# A helical minibinder against a Sporolactobacillus GNAT family acetyltransferase

Target acetyltransferase: MEIKSTTDAALIARLNEPVQNLHAKLYPEYFKPYNFDEIRKWFERVVEEDHESTFLVIKDEEQIAGYAWIQVFTRKENPFKKESRALEVHQFSIMPAEHKKGYGTHLMNYICQFARDKGINEIVLDYWSDNKAAEQFYQKQQFTVYRKAAHKLL

Starting binder, 92 residues: MSYFSDEHAKLVRKVFANVNFSSLVSEDPEKDFKRIKEFIKGSDLSEEDKSILIFFVRFAYSLAVEDKSEESIRYYKEVIREMKEIVESSNS

Predicted starting complex, target first:
């Protein structure tokens, strides 16, 4: 089992298609149908311009089992809030069965160590409120909810 | 609804050219996935293209096996149906 970073935006875009299609089916109000060229160009810009972003691919032998997009960021000090650094998990896409086989845990442990190596002690993410699988996985990874977002449809 | 972009549909057509795709599909999702996976592994695709296509099919299969909801099972069946349609349109 091997985890490596990549700057191959085309690879990342191709790995994104299954989860993008699922989200577009489940949440059509918020997610666009998958478009390879647009998503590839988006990730190309991230790779080229955002030096605090890292894309990770996890493989078992020759088979890709998932990927993650992580970003180190700084919350700048202002009159209301203290300065802090954190690592955001923008995308964490592991095949559902692979969570039970430990690939999700292995990739998350790698991300935790990546953060520690940079002196970062806070990892943040969000997920859809009705996504029970994500909730259960992140709870097992010792994530706790510290903010909630709400909407009202009219 | 399409589950395969033109980029990935091209891979399906390449792997399953002149194949009776219906012979690879049964009532057993695990056997179906294993047969489809072995067909992809034995193809002329690059190793990256093989890995991508296998990841795509395995994503749908894993949802059906682990979640077992009607929605996740329907999703897998729709992916397989679209693969069949892609193959049959290219073989006609």
């Amino acid at each position: 089992m091997e985890i490596k970073s990549t700057t191959d935006a085309a690879l990342i875009a191709r790995l994104n298609e299954p989860v993008q299609n699922l989200h577009a089916k489940l949440y059509p109000e918020y997610f666009k149908p998958y478009n390879f060229d647009e998503i590839r160009k988006w990730f190309e810009r991230v790779v080229e311009e955002d030096h605090e972003s890292t894309f990770l691919v996890i493989k078992d032998e020759e088979q890709i089992a998932g990927y993650a997009w992580i970003q180190v960021f700084t919350r700048k000090e202002n009159p209301f809030k203290k300065e802090s650094r954190a690592l955001e998990v923008h995308q964490f896409s592991i095949m559902p069965a692979e969570h039970k086989k430990g690939y999700g845990t292995h990739l998350m442990n790698y991300i935790c160590q990546f953060a520690r190596d940079k002196g970062i002690n806070e990892i943040v993410l969000d997920y859809w409120s009705d996504n029970k699988a994500a909730e259960q996985f992140y709870q097992k990874q010792q994530f706790t909810v510290y903010r909630k977002a709400a909407h009202k449809l009219l | 609804m399409s589950y395969f972009s033109d980029e990935h549909a091209k891979l399906v057509r390449k792997v399953f050219a002149n194949v009776n795709f219906s012979s690879l599909v049964s009532e057993d999702p695990e056997k179906d996935f294993k047969r489809i996976k072995e067909f992809i592994k034995g193809s002329d695709l690059s190793e990256e293209d093989k890995s991508i296509l296998i990841f795509f099919v395995r994503f749908a299969y894993s949802l059906a096996v682990e979640d077992k909801s009607e929605e996740s099972i329907r999703y897998y069946k729709e992916v397989i149906r679209e693969m069949k349609e892609i193959v049959e349109s290219s073989n006609s």

The site on the target comprised a helical stretch from L11 to L26, a strand carrying Q63 and I64, and the segment from S93 to H99. Hydrophobic side chains such as L15, P18, L22 and M95 were bordered by charged ones, including R14, E17 and K25. The binder presented mainly its third helix, flanked by its N-terminal region and helix 4.

All structures here were computed, and every change in binding reflects how a prediction model rated the interface rather than a measurement.

## 1. S2Y+F59M

S2Y+F59M left predicted binding essentially unchanged. Position 2, in the binder's N-terminal loop, only grazed target N21 with either side chain. In helix 3, F59 had rested against target P18, V19 and L22, whereas methionine kept only P18. New hydrogen bonds from binder S51 and R58 may have offset that loss. The starting binder remained the working design.

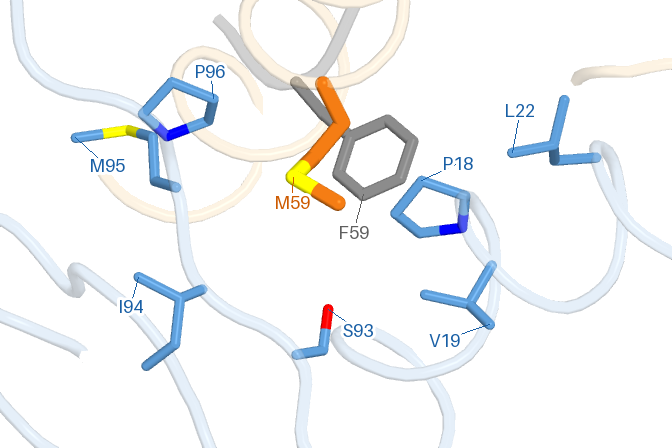
F59M near target P18, V19 and L22, with the old side chain gray, the new one orange and target residues blue. Throughout, dashed lines are the polar contacts of just the one model drawn; the discussion ignores those that don't recur across predictions.

## 2. F59Y

F59Y was a poorer predicted binder and was dropped. The ring left target V19 and L22 and lay against E17, P18 and M95 instead. Tyrosine adds a hydroxyl that is costly to bury without a partner, which may make it less suited to this nonpolar patch.

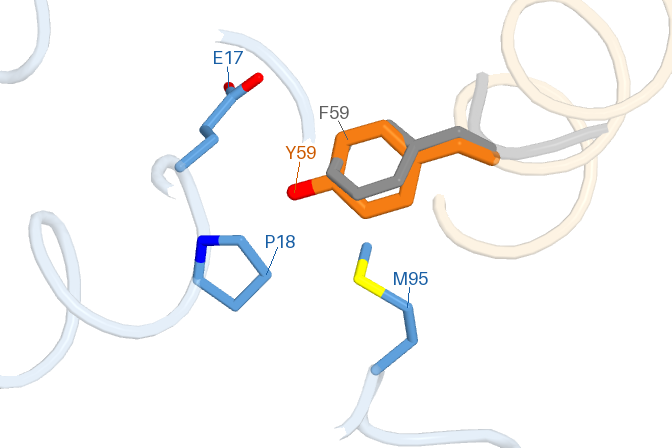
F59Y near target E17, P18 and M95, with the old binder laid onto the new pose.

## 3. E48R

E48R was predicted to diminish binding sharply and was discarded. E48, in helix 3, had touched target L11 and formed a salt bridge with R14, despite the nearby acidic D8. The mutant could not be placed reliably, but a positive charge facing R14 would plausibly turn attraction into repulsion.

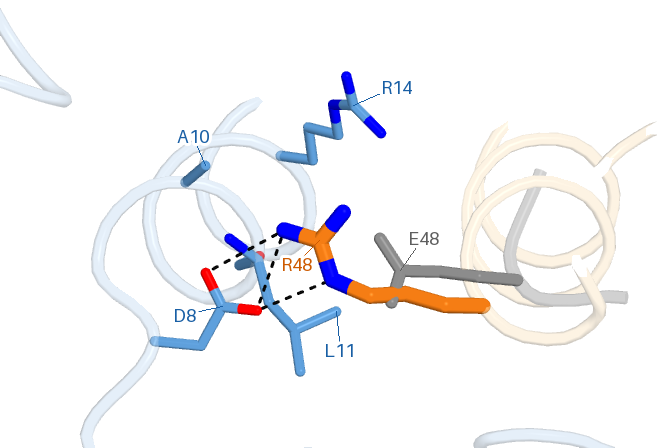
E48R near target D8, L11 and R14.

## 4. F56N+L63F

With F56N+L63F, predicted binding was much weaker, and neither change was kept. In helix 3, F56 had covered target E17 and P18, and L63 had met P96. Removing one ring or crowding in another could have been responsible, but the modelled arrangement was too uncertain to say.

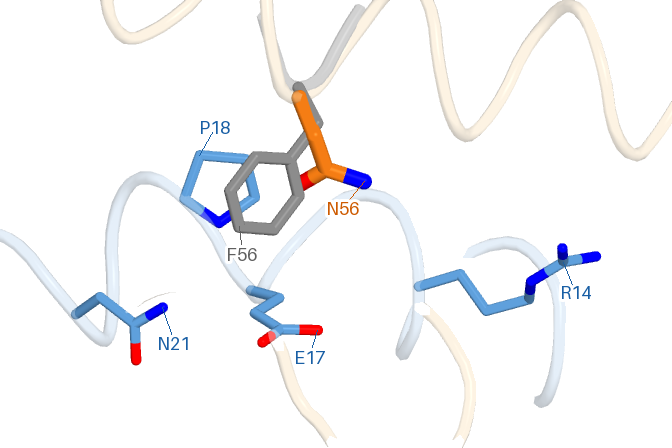
F56N near target E17, P18 and N21, with the mutant laid onto the earlier design's pose.

## 5. F59Y+Y75F

F59Y+Y75F was disfavored by the calculation and set aside. Y75, in helix 4, had only brushed target P18, while F59 had occupied the P18, V19 and L22 patch. No dependable complex emerged, although F59Y had already fared poorly alone.

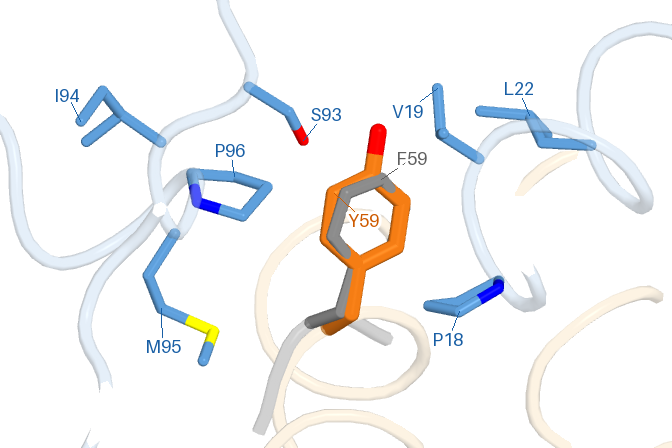
F59Y near target P18, V19 and L22.

## 6. H8T

H8T was predicted to boost binding and became the working design. In helix 1, histidine had leaned on target R14 and E17 and hydrogen-bonded to E17. Threonine kept a hydrogen bond to E17 without the packing, and binder Y75 now reached target L22. A compact donor may have let the binder settle more comfortably.

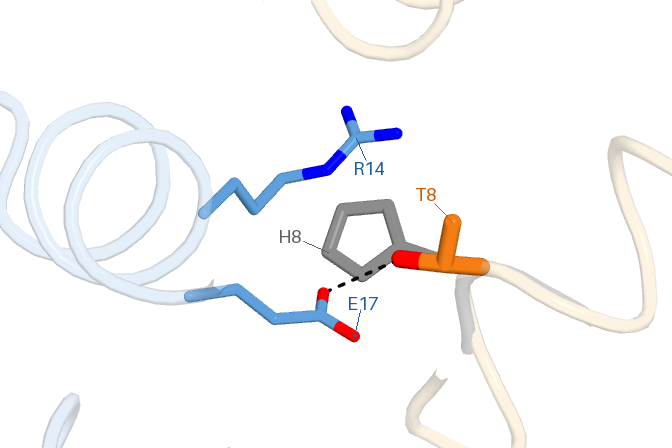
H8T near target R14 and E17.

## 7. M1L+E7T+S51G+E71D

M1L+E7T+S51G+E71D was predicted to bind worse and was not retained. At the N-terminus, leucine traded target N21 for P33, and in helix 1, T7 loosened its hold on target F36. D71, in helix 4, lost a marginal contact with target L26. G51 gave up serine's packing and hydrogen bond with target I64, and glycine may also have destabilized helix 3. No single change could be blamed.

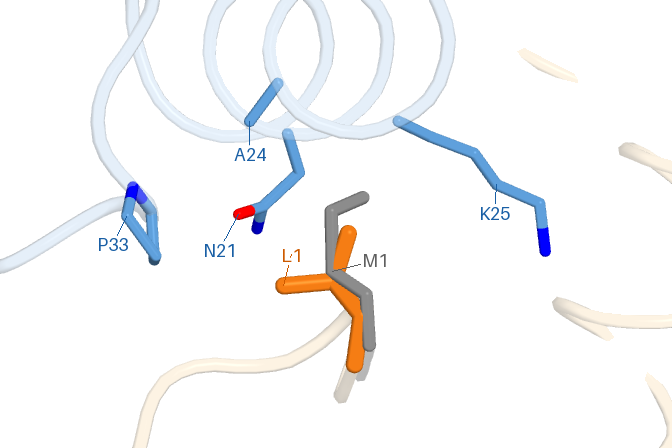
M1L near target N21, A24, K25 and P33.

## 8. E48M

Predicted binding was weaker with E48M, so glutamate stayed. Methionine lost the salt bridge to target R14 and only skimmed L11, K59 and I64. Together with E48R, this suggested that pairing with R14 was worth more than escaping the like charge of target D8.

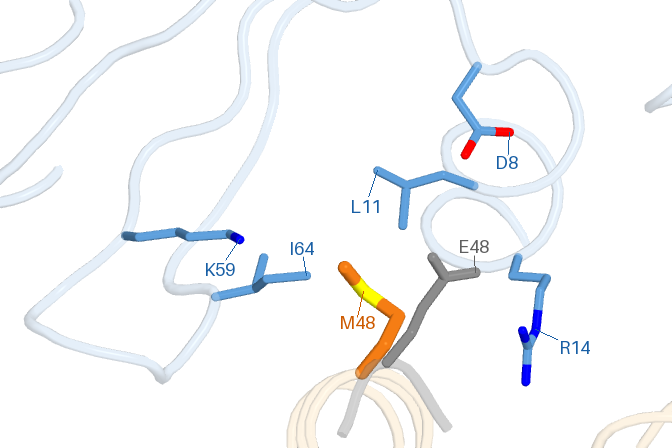
E48M near target D8, L11, R14, K59 and I64.

## 9. S51T+F55M+F56K+R58V

S51T+F55M+F56K+R58V was a far poorer predicted binder and was abandoned. All the changes lay on the contact face of helix 3. They removed the broad F55 ring from between target L15, A65 and M95, the F56 ring from P18, and the R58 salt bridge to E98, while adding a branch beside I64. Without a trustworthy model, their effects could not be separated.

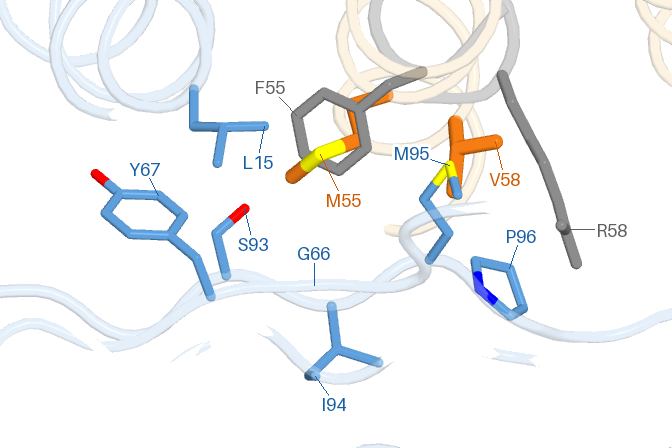
F55M and R58V near target L15, G66, M95 and P96.

## 10. A60L+Y75F

A60L+Y75F was favored by the calculation and became the working design. F75 added target K25 to its contact with L22, as binder Y3 let go of K25. A plain aromatic ring suits both leucine and the hydrocarbon stem of lysine. Position 60, in helix 3, had no lasting target contact before or after, but leucine may have helped through the binder's own packing.

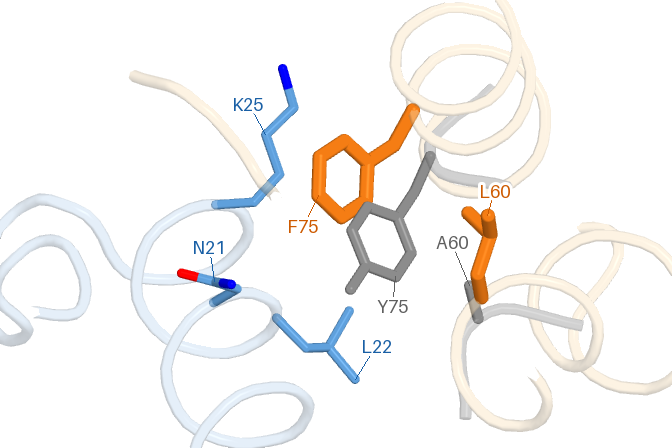
Y75F and A60L with target N21, L22 and K25, the old binder laid onto the new pose.

## 11. I52V+F56Y+R58S+I80L

I52V+F56Y+R58S+I80L was a better predicted binder and was carried forward whole. Y56 retained the packing on target E17 and P18 and added a hydrogen bond to N21, so this hydroxyl had a partner. S58 stayed against target M95 and bonded to the backbone of A97, where arginine had used that of P96. V52 kept target R14 but released L11, and L80, in helix 4, remained off the interface. The gain could be credited only to the group.

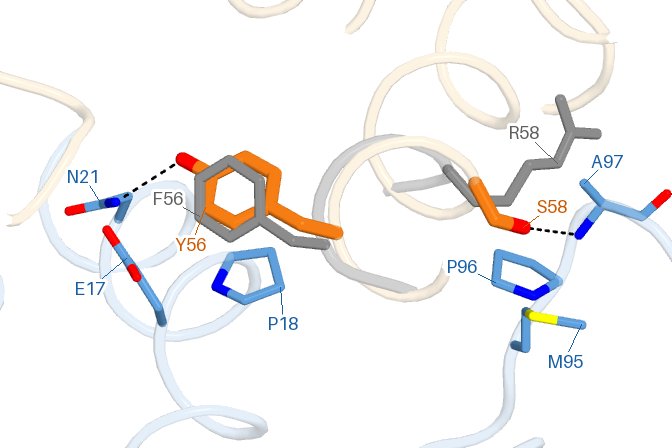
F56Y and R58S near target P18, N21, M95, P96 and A97.

## 12. S5I+F55M+E66W+F75S

S5I+F55M+E66W+F75S was strongly disfavored by the calculation and rejected. The changes removed side chains that hydrogen-bonded to the target, S5 to E17 and E66 to H99. They also took away the F55 ring at target L15, S93 and M95 and the F75 ring at N21, L22 and K25. Placement of the mutant was uncertain, and any of these losses may have mattered.

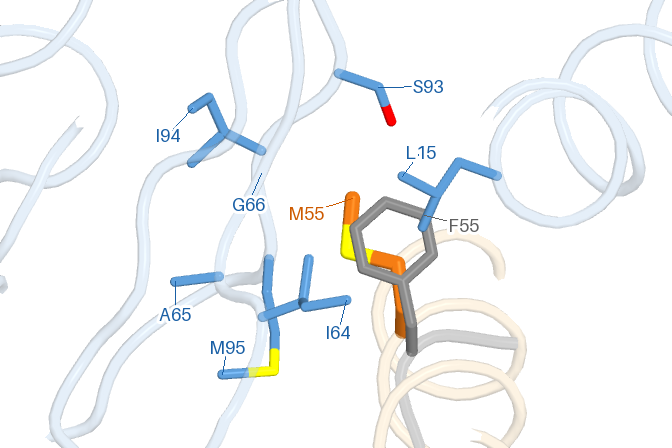
F55M near target L15, S93 and M95.

## 13. E7A+E48D+Y56Q+S58R

E7A+E48D+Y56Q+S58R was predicted to bind far worse, and the working design stood. A7 lost target F36. D48 kept its charge but lost target R14 and L11, presumably because aspartate was too short. Q56 exchanged the hydrogen bond to target N21 for bonds to E17 and the R14 backbone, and R58 returned to the backbone of P96. These new bonds apparently did not compensate.

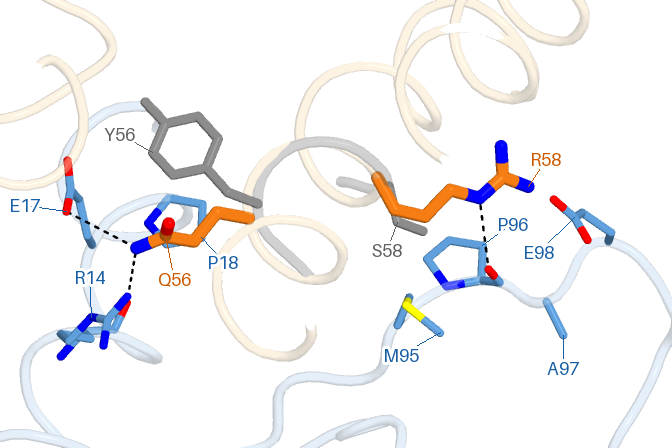
Y56Q and S58R near target R14, E17, P18, M95 and P96.

## 14. F59Y

F59Y, now on the updated working design, was predicted to diminish binding and was not adopted. This time tyrosine touched the same target residues as phenylalanine: P18, V19 and L22. Binder Y3 lost its packing on target N21, but the contacts offered no clear explanation. An unpaired hydroxyl remained a plausible cause.

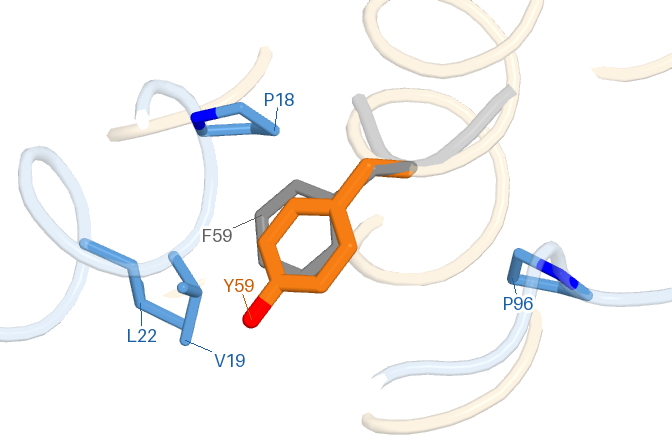
F59Y near target P18, V19, L22 and P96.

## 15. M1F+E48W+F55R+F59I

For M1F+E48W+F55R+F59I, predicted binding was far weaker, and the set was dropped. No reliable complex was obtained. Likely costs included the lost salt bridge to target R14, a charge placed between target L15 and M95, and a smaller side chain over V19 and L22. The effect of replacing M1, beside target N21 and A24, was unclear.

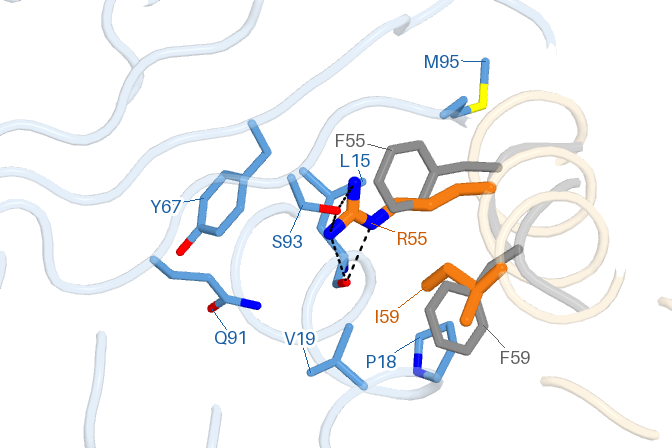
F55R and F59I near target L15, P18, V19 and M95.

## 16. V52I+E66R

V52I+E66R was a poorer predicted binder and was not kept. Isoleucine regained target L11 while retaining R14. Farther along helix 3, arginine lost glutamate's hydrogen bond to target H99 and merely grazed P96 and A133. That loss may have outweighed the added packing, though neither change was tested alone.

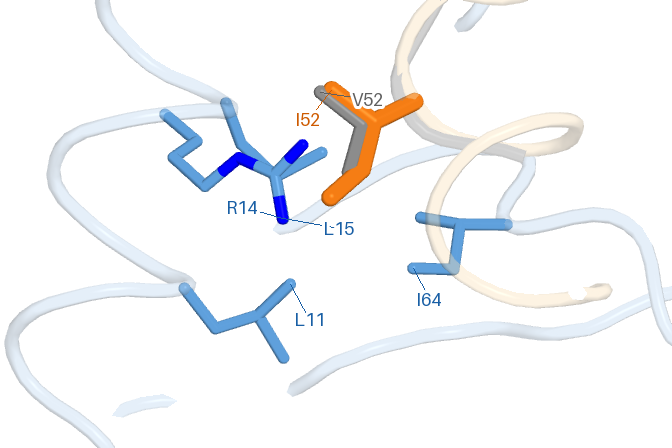
V52I near target L11, R14, L15 and I64.

## 17. F55V+F75K

F55V+F75K was predicted to diminish binding greatly and was discarded. V55 kept target M95 and touched I64 but no longer reached L15 or S93. K75 made only glancing contact with target L22 and L26, and its charge may have been unwelcome near K25. Both positions probably missed the broad surface of a ring.

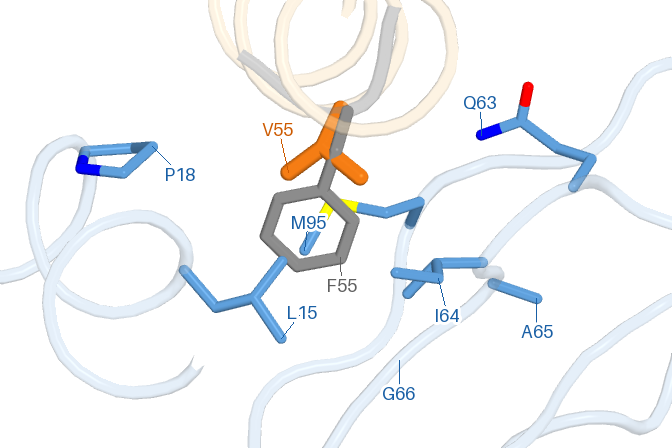
F55V near target L15, I64 and M95.

## The resulting design

The best design was mutant 11, which carried H8T+I52V+F56Y+R58S+A60L+Y75F+I80L. It was predicted to bind far better than the starting binder, with a confidently modelled interface.

Final sequence: MSYFSDETAKLVRKVFANVNFSSLVSEDPEKDFKRIKEFIKGSDLSEEDKSVLIFYVSFLYSLAVEDKSEESIRFYKEVLREMKEIVESSNS

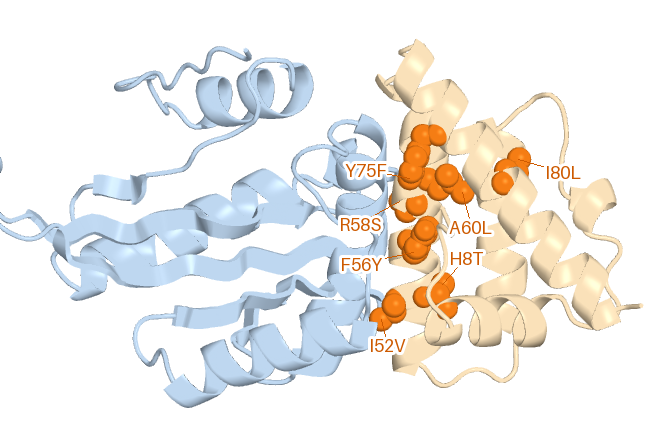
The final complex, with the target pale blue, the binder pale orange and side chains that differ from the start as orange spheres.

## What the target wants

The predictions favored an aromatic core: binder F55 against target L15 and M95, F59 against P18, V19 and L22, and F75 against L22 and K25. Tyrosine suited binder position 56, where its hydroxyl reached target N21, but was consistently disfavored at 59. The evidence for positions 55, 56 and 75 came only from combined changes.

Around this core, the predictions favored polar side chains of matching charge and reach. Glutamate at binder position 48 paired with target R14, and threonine at 8, alongside S5, bonded to target E17. The best design also used S51 and S58 to engage the target backbone, and E66 to meet target H99. The changes to avoid were reversing or removing the charge at 48, adding a hydroxyl at 59 and, less certainly, shortening E48 or replacing the core rings with small or charged side chains.